The target is an acyl-CoA thioesterase from Tsukamurella.

Target sequence: MSSPHHHTERVRVEYADTDMGGAAHAATIQLWAERAEHGLLRALGLRPEFPRRRVEIDYLAPAFYGDEIDVRIEVAATGTTSVTFDWCGVRDGTTCFTGRTVAVAVTDGAPASVPRVLSDYSGGRQDRS

Starting nanobody, numbered sequentially along the chain: QVQLQESGGGLVQAGGSLRLSCKASGILLSRYITTWYRQAPGKERELVALIFPRGSTYTVDSVKGRFTISRDNVQNTVYLEMNNLKPEDTAVYYCNAHLVGSSISYWGQGTQVTVSS

Predicted complex (target, then binder):
């Protein structure tokens, strides 16, 4: 059996997640992606201790109070010290957002080698860095 | 010029199977989230399945177990294999390619699937 390289985190839009118009805040979407990332890392036996270097998001459709979103994430690439995740959020047949996160493996505050479970998992593809 | 061309639709009896193809030119689908949507007459367009650049997939519950999305990187083509088709699967099926984390998105023109009882 292959190890999982993807994860789905189901989230529900709560009142605290929304702006005055009733739509989920942009910041909430980043937090949901973070939860999905942590779920993937946990499934691989890793602690969620990867500082972020870059996050790119496209907002395609609003999500409103009470909506349930499947946040799907996969390991897209690994470099020597970096991991790239691709993710999207799907609500009831609609893609609401997509994103990409670049995170850095660190030891004692300095960039370190990406854990082998992540580099083996992504099939050996490397970022240009 | 970027183009997505769907094919493989048609008329099929309930319980039958079809394989849809979405062939791309001008982009490499292995760099995009590729999604099959469908739209039945009088209904809103709905997501059916998607495949990520690295090949992981998501399929909506209503077709899980019956539909499978896949990609052939050599042919630069994404497929939707549809088994045990039902009349409610009747729709125009559209292919979409979306560059992760951006507004860049491409649509095909659609292919009709009709499932008769």
């Amino acid at each position: 059996m292959s190890s999982p390289h993807h994860h789905t985190e189901r989230v529900r839009v709560e009142y605290a997640d929304t702006d005055m118009g009733g739509a989920a805040h942009a910041a909430t979407i980043q937090l949901w992606a973070e939860r999905a990332e942590h779920g993937l890392l946990r499934a691989l036996g890793l602690r969620p201790e990867f500082p972020r270097r870059r996050v790119e998001i496209d907002y395609l459709a609003p999500a409103f109070y009470g909506d349930e979103i499947d946040v799907r994430i996969e390991v897209a690439a690994t470099g020597t010290t970096s991991v790239t995740f691709d993710w999207c959020g799907v609500r009831d047949g609609t893609t609401c957002f997509t994103g990409r996160t670049v995170a850095v493996a660190v030891t004692d505050g300095a960039p370190a080698s990406v854990p082998r479970v992540l580099s083996d998992y992504s099939g050996g593809r490397q970022d240009r860095s | 010029q970027v183009q997505l061309q769907e094919s493989g639709g048609g008329l099929v009896q309930a319980g039958g199977s079809l394989r849809l193809s979405c062939k791309a030119s001008g982009i490499l689908l292995s760099r995009y989230i590729t999604t099959w949507y469908r739209q039945a007459p009088g209904k809103e367009r709905e997501l059916v399945a998607l495949i990520f650049p690295r090949g992981s997939t998501y399929t909506v519950d209503s077709v899980k177990g019956r539909f499978t999305i896949s990609r052939d990187n050599v042919q630069n083509t994404v497929y939707l294999e549809m088994n045990n088709l039902k009349p409610e699967d009747t729709a125009v099926y559209y292919c979409n390619a979306h560059l992760v984390g951006s507004s860049i998105s491409y649509w095909g023109q659609g292919t009709q699937v009709t499932v008769s009882s």

All structures and binding outcomes described here are predicted by computation, and none has been measured.

## Variant 1: R54Y, Y58R

With R54Y and Y58R in CDR2, the nanobody ranks lower than the starting design, our first template. In the template, R54 lies against target E74 and A76 and hydrogen-bonds to the backbone of target S122, while Y58 hydrogen-bonds to target D70 and covers V90. The variant cannot be placed reliably, so either change could be responsible.

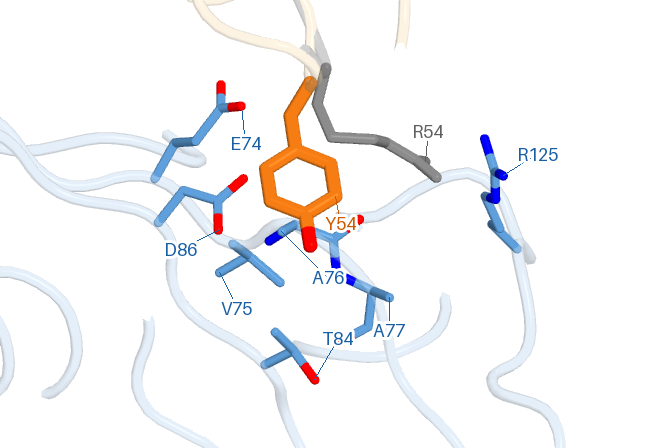
R54Y overlaid on the template pose near target E74, A76 and D86, with the old side chain gray, the new one orange and target residues blue. Here and below, any dashes link polar atoms that lie close in one sampled model; some don't hold up in repeat predictions, and the text doesn't count them.

## Variant 2: F52N, H98T, V100K, G101T

Combining F52N in CDR2 with H98T, V100K and G101T in CDR3 scores below the template. Binder F52 normally rests on target R72, E74, D86, W87 and C88. Binder H98 and G101 hydrogen-bond to target T98, and binder V100 sits against target D86, G99 and R100. Disturbing both loops may remove too much support, but the new pose is too uncertain to tell.

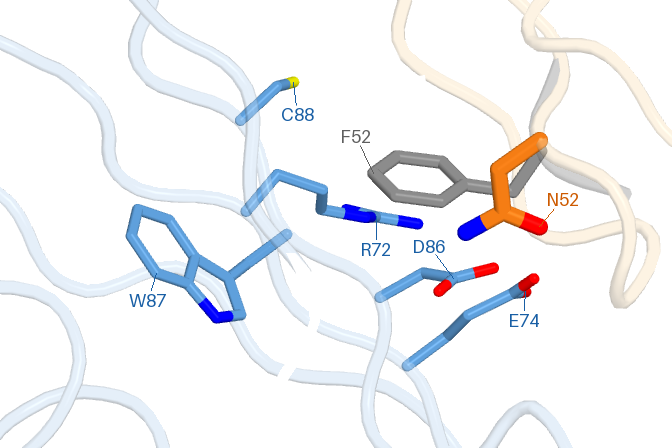
F52N overlaid on the template pose beside target R72, E74, D86 and C88.

## Variant 3: F52V, P53A, S56Y, G101S

The set F52V, P53A, S56Y and G101S ranks lower, with no dependable binding mode. Valine offers less surface than binder F52, and tyrosine probably cannot reproduce the short hydrogen bond from binder S56 to target E74. Neither effect is isolated.

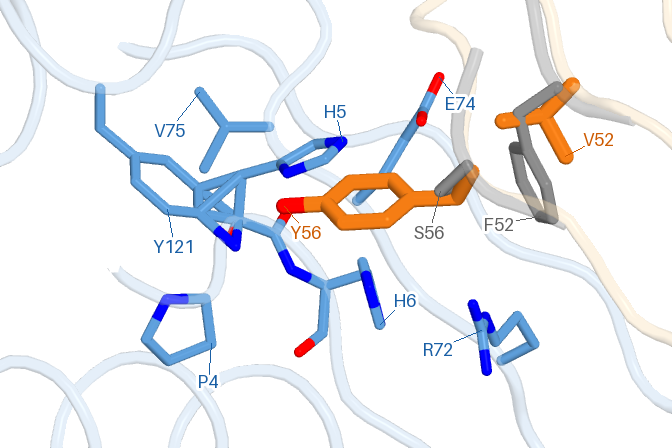
F52V and S56Y overlaid on the template pose near target H6, R72 and E74.

## Variant 4: F52N, S103N

F52N paired with S103N scores below the template, and its placement is unresolved. Binder S103 only grazes target D58, so the likelier cost is exchanging the broad F52 ring for a small polar amide.

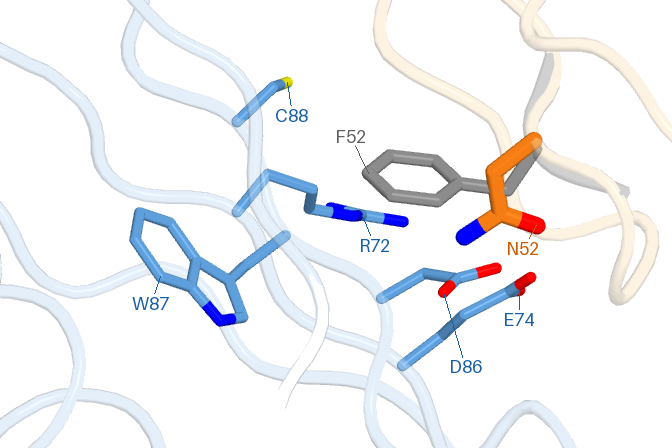
F52N overlaid on the template pose among target R72, E74, D86, W87 and C88.

## Variant 5: L99Y

L99Y, in CDR3, ranks higher and becomes the template. The leucine brushed target T98, and the tyrosine just reaches target R100. Such marginal contacts do not explain the gain.

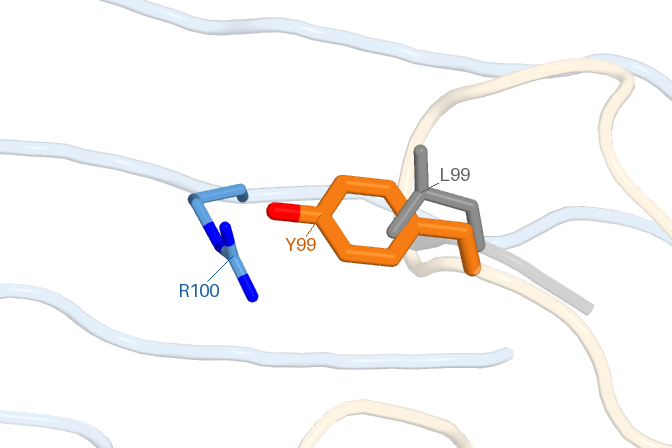
L99Y beside target R100.

## Variant 6: F52K

F52K alone scores far below the template and leaves no trustworthy pose. Target E74 and D86 might seem to invite a lysine, but the ring also covered target C88 and R72. I infer that this site favors nonpolar bulk over a charged tip.

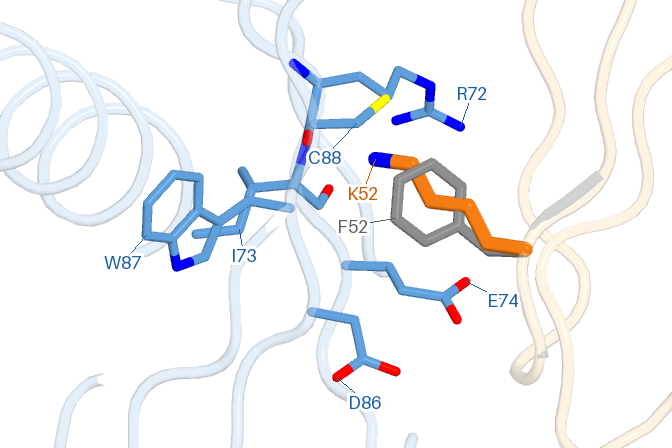
F52K overlaid on the template pose near target R72, E74, D86 and C88.

## Variant 7: P53Q, H98F

Together, P53Q and H98F rank far lower. Binder P53 has little contact, whereas binder H98 lies against target D58, L60 and T98 and hydrogen-bonds to the threonine. Phenylalanine cannot make that bond, a plausible cost, although the pose is uncertain and replacing proline may also alter CDR2.

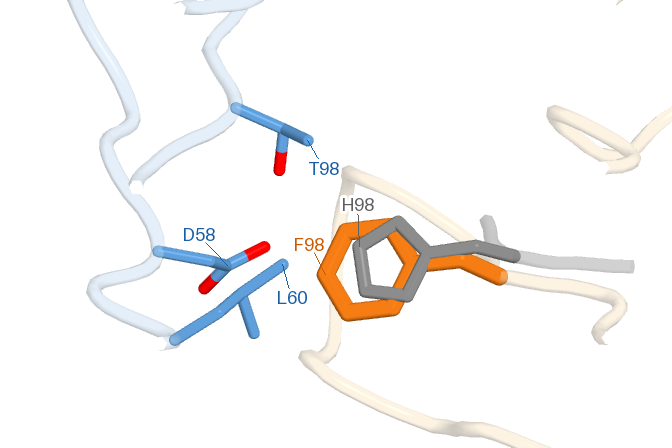
H98F beside target D58, L60 and T98.

## Variant 8: R54A, V100I

The variant carrying R54A and V100I scores far above the template and replaces it. Binder A54 gives up the arginine's bond to target S122 but keeps its backbone hydrogen bond to target E74 and its contact with A76. Binder I100 retains the valine's partners and adds target T98.

CDR3 also changes its grip: the H98 side chain and the G101 and S102 backbones now hydrogen-bond to target D58, while H98 leaves target L60 and G101 releases target T98. This network may account for the gain, but the two mutations cannot be separated.

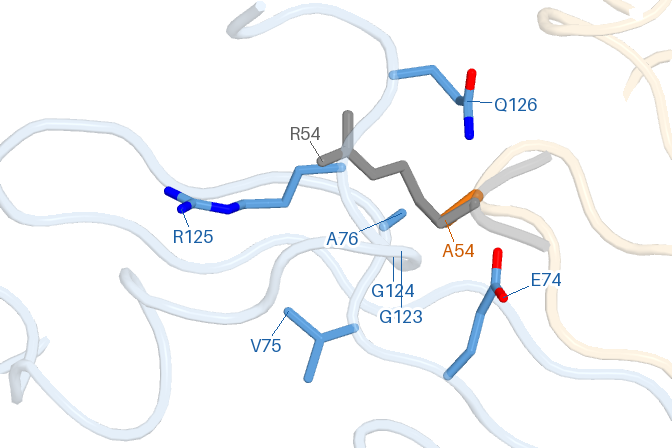
R54A near target E74, A76 and R125.

## Variant 9: G55L, S56G, Y58E, I100V

Introducing G55L, S56G, Y58E and I100V gives a design that ranks far lower and has no settled pose. Binder position 56 loses the hydroxyl that bonded to target E74, and Y58E would put a carboxylate beside target D70. Both look costly, as might losing the flexible glycine at 55 or shortening I100.

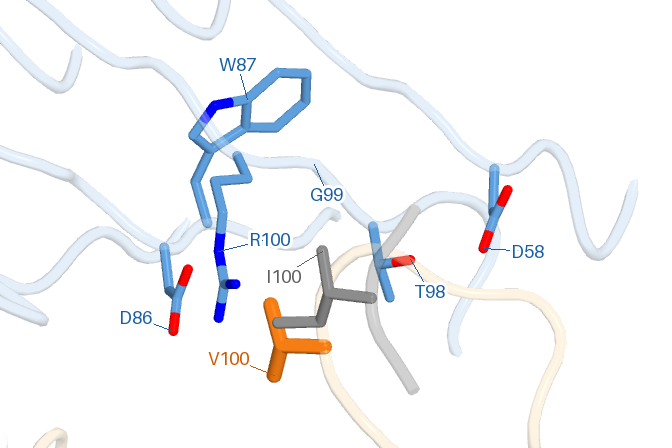
I100V near target D86, T98, G99 and R100.

## Variant 10: I100V, G101R

I100V with G101R scores far below the template. Valine served in earlier templates, which casts suspicion on the arginine. The backbone of binder G101 bonds to target D58, and a large side chain could hinder that approach, though no reliable pose confirms it.

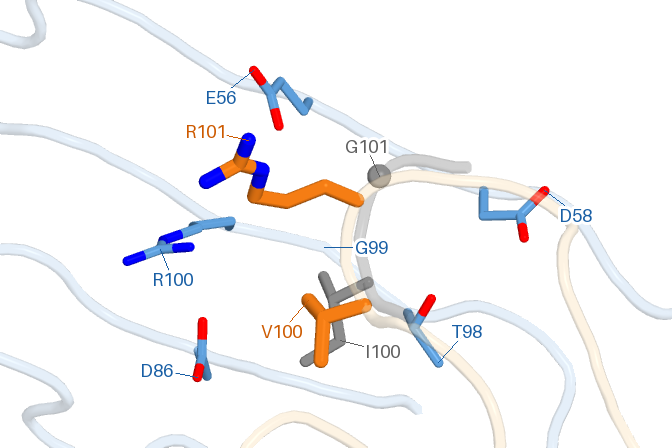
I100V and G101R near target E56, D58, T98 and R100.

## Variant 11: F52R

On its own, F52R ranks far lower. As with lysine, the nanobody cannot be positioned with confidence. A positive charge beside target R72 seems a poor substitute for the nonpolar cover over target C88, despite the neighboring acids.

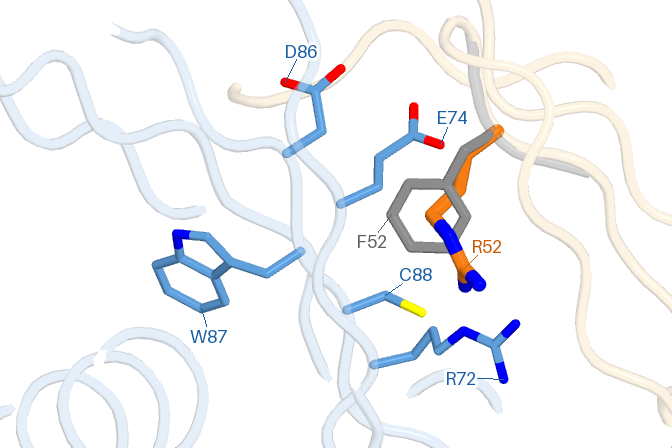
F52R overlaid on the template pose near target R72, E74, D86 and C88.

## Variant 12: L50I, Y58G

L50I and Y58G together score far below the template, with the binding mode undetermined. Isoleucine reshapes the side chain that touched target C88. Glycine removes both the hydrogen bond to target D70 and the ring over V90, probably the greater loss.

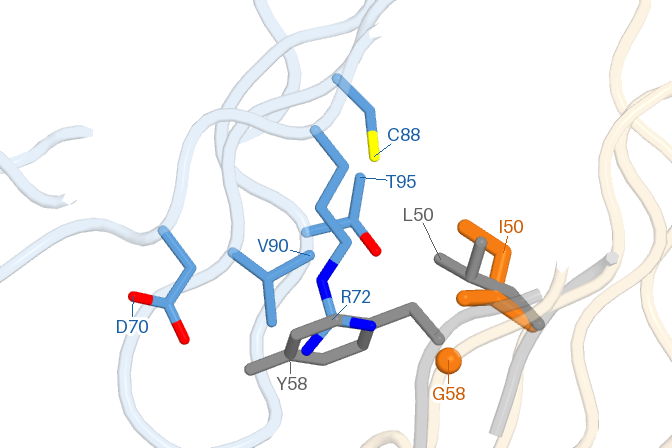
Y58G and L50I near target D70, C88 and V90.

## Variant 13: R31D, F52M

R31D in CDR1, combined with F52M, ranks higher, and both are carried forward. Binder R31 had no persistent partner, whereas D31 forms a salt bridge with R125 in a target loop. Binder M52 keeps the ring's contacts with target E74, D86, W87 and C88, missing only R72. The salt bridge may supply the gain, with methionine preserving the nonpolar cover, but neither is tested alone.

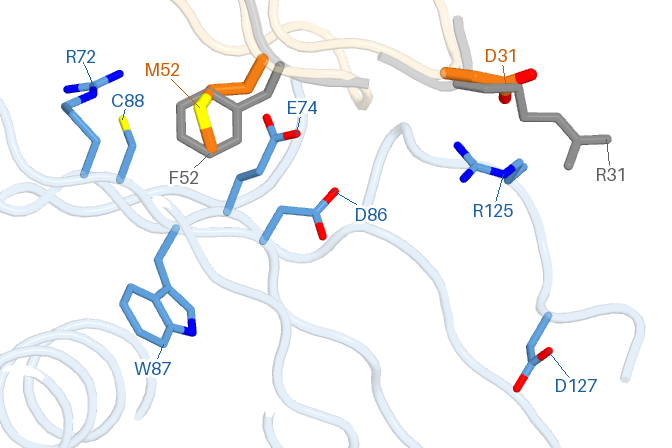
F52M and R31D near target E74, D86, C88 and R125.

## Variant 14: S30D, G101D

Adding S30D and G101D yields a variant that scores below the template. Binder D30 gains a backbone hydrogen bond to target R125, but binder D101 trades the glycine's bond to target D58 for a position against the similarly negative target E56. Binder H98 also loses its bond to target T98, I100 its contact there, and S102 its bond to target D58. Repulsion plausibly unsettles the loop.

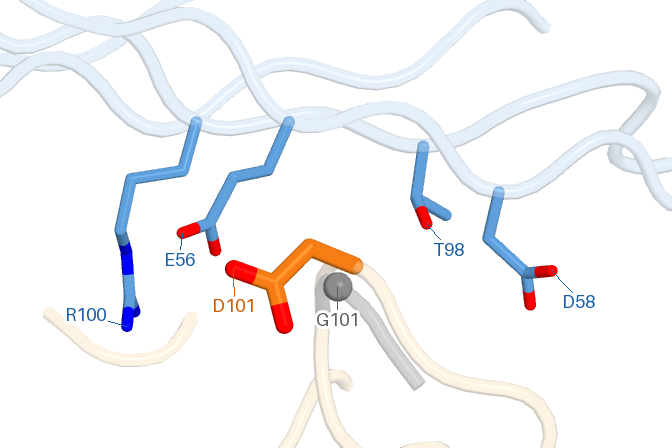
G101D near target E56, D58 and T98.

## Variant 15: I100H

I100H ranks lower than the template. The histidine hydrogen-bonds to target T98 and the backbone of target E56, but abandons the isoleucine's contacts with target D86 and R100. Meanwhile binder H98 lets go of target T98, and binder S102 loses its bond to target D58. The new bonds apparently do not repay what they displace.

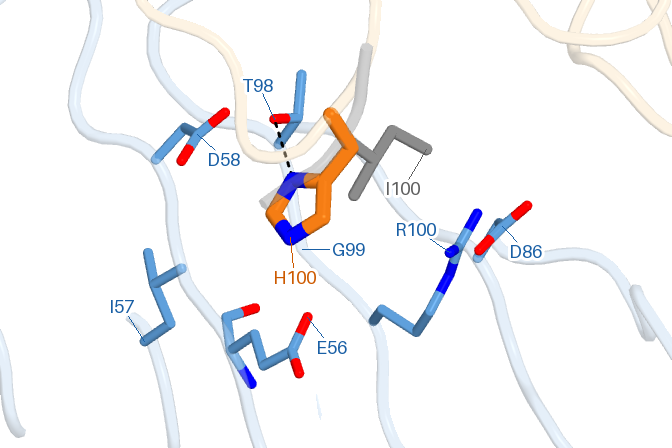
I100H among target E56, D58, T98 and G99.

## Variant 16: L28T, P53R, S103G, I104V

With L28T, P53R, S103G and I104V, the design scores above the template and takes its place. Where proline hardly made contact, binder R53 forms a salt bridge with target D86 and a backbone hydrogen bond to target E74, despite lying near the positive target R100 and R125. Binder G103 adds a backbone bond to target D58, and M52 now reaches target R72. Binder positions 28 and 104 remain without lasting contacts, so R53 and G103 are the likeliest contributors.

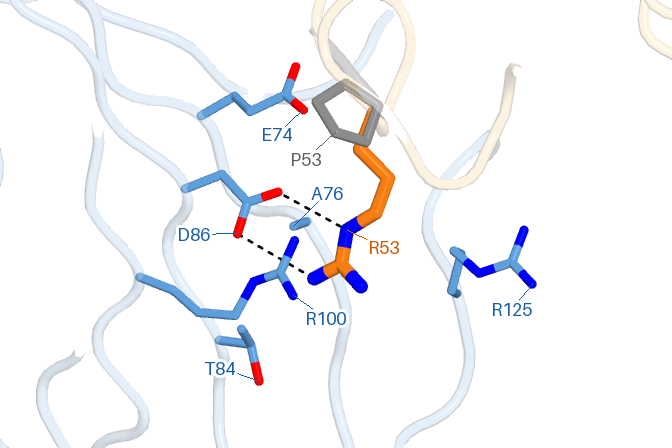
P53R near target E74, D86, R100 and R125.

## Variant 17: I100L

The single mutation I100L ranks lower. Leucine still meets target D86, T98 and G99 but no longer touches target R100. Histidine lost that contact too, suggesting that a side chain branched close to the backbone fits this site better.

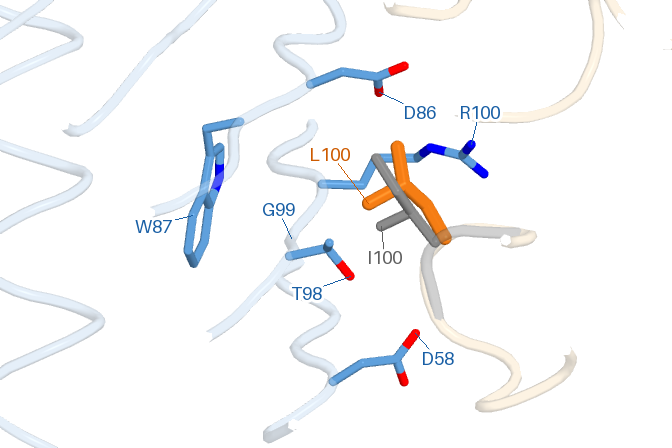
I100L near target D86, T98, G99 and R100.

## What the predictions favor

Variant 16 is the best design overall, ranking far higher than the start, with a confidently predicted interface. It carries L28T, R31D, F52M, P53R, R54A, L99Y, V100I, S103G and I104V.

Final sequence: QVQLQESGGGLVQAGGSLRLSCKASGITLSDYITTWYRQAPGKERELVALIMRAGSTYTVDSVKGRFTISRDNVQNTVYLEMNNLKPEDTAVYYCNAHYIGSGVSYWGQGTQVTVSS

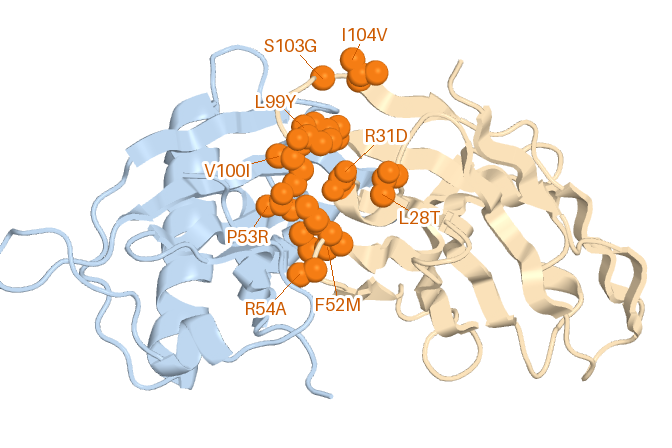
The final complex, with the target pale blue, the binder pale orange and side chains that differ from the start shown as orange spheres.

The predictions favor a binder that meets the target's strands with both CDR2 and CDR3. CDR2 backbone groups hydrogen-bond to target R72 and E74, supported by the hydroxyl of binder S56 at E74 and by binder Y58 at target D70 and V90. Binder position 52 prefers a sizeable nonpolar residue, phenylalanine or methionine, over target C88. Alanine suffices at 54, and framework L47 bonds to the backbone of target G93.

In CDR3, the favored arrangement has histidine at 98 bonding to target D58 and T98, tyrosine at 99, isoleucine at 100, and glycines at 101 and 103 offering their backbones to target D58. Charge appears useful where it finds a partner: binder D31 with target R125, and binder R53 with target D86.

Avoid lysine or arginine at binder position 52, and histidine or leucine at 100. On weaker evidence from combined mutations, also avoid replacing binder S56, Y58 or H98, or putting a charged side chain at 101.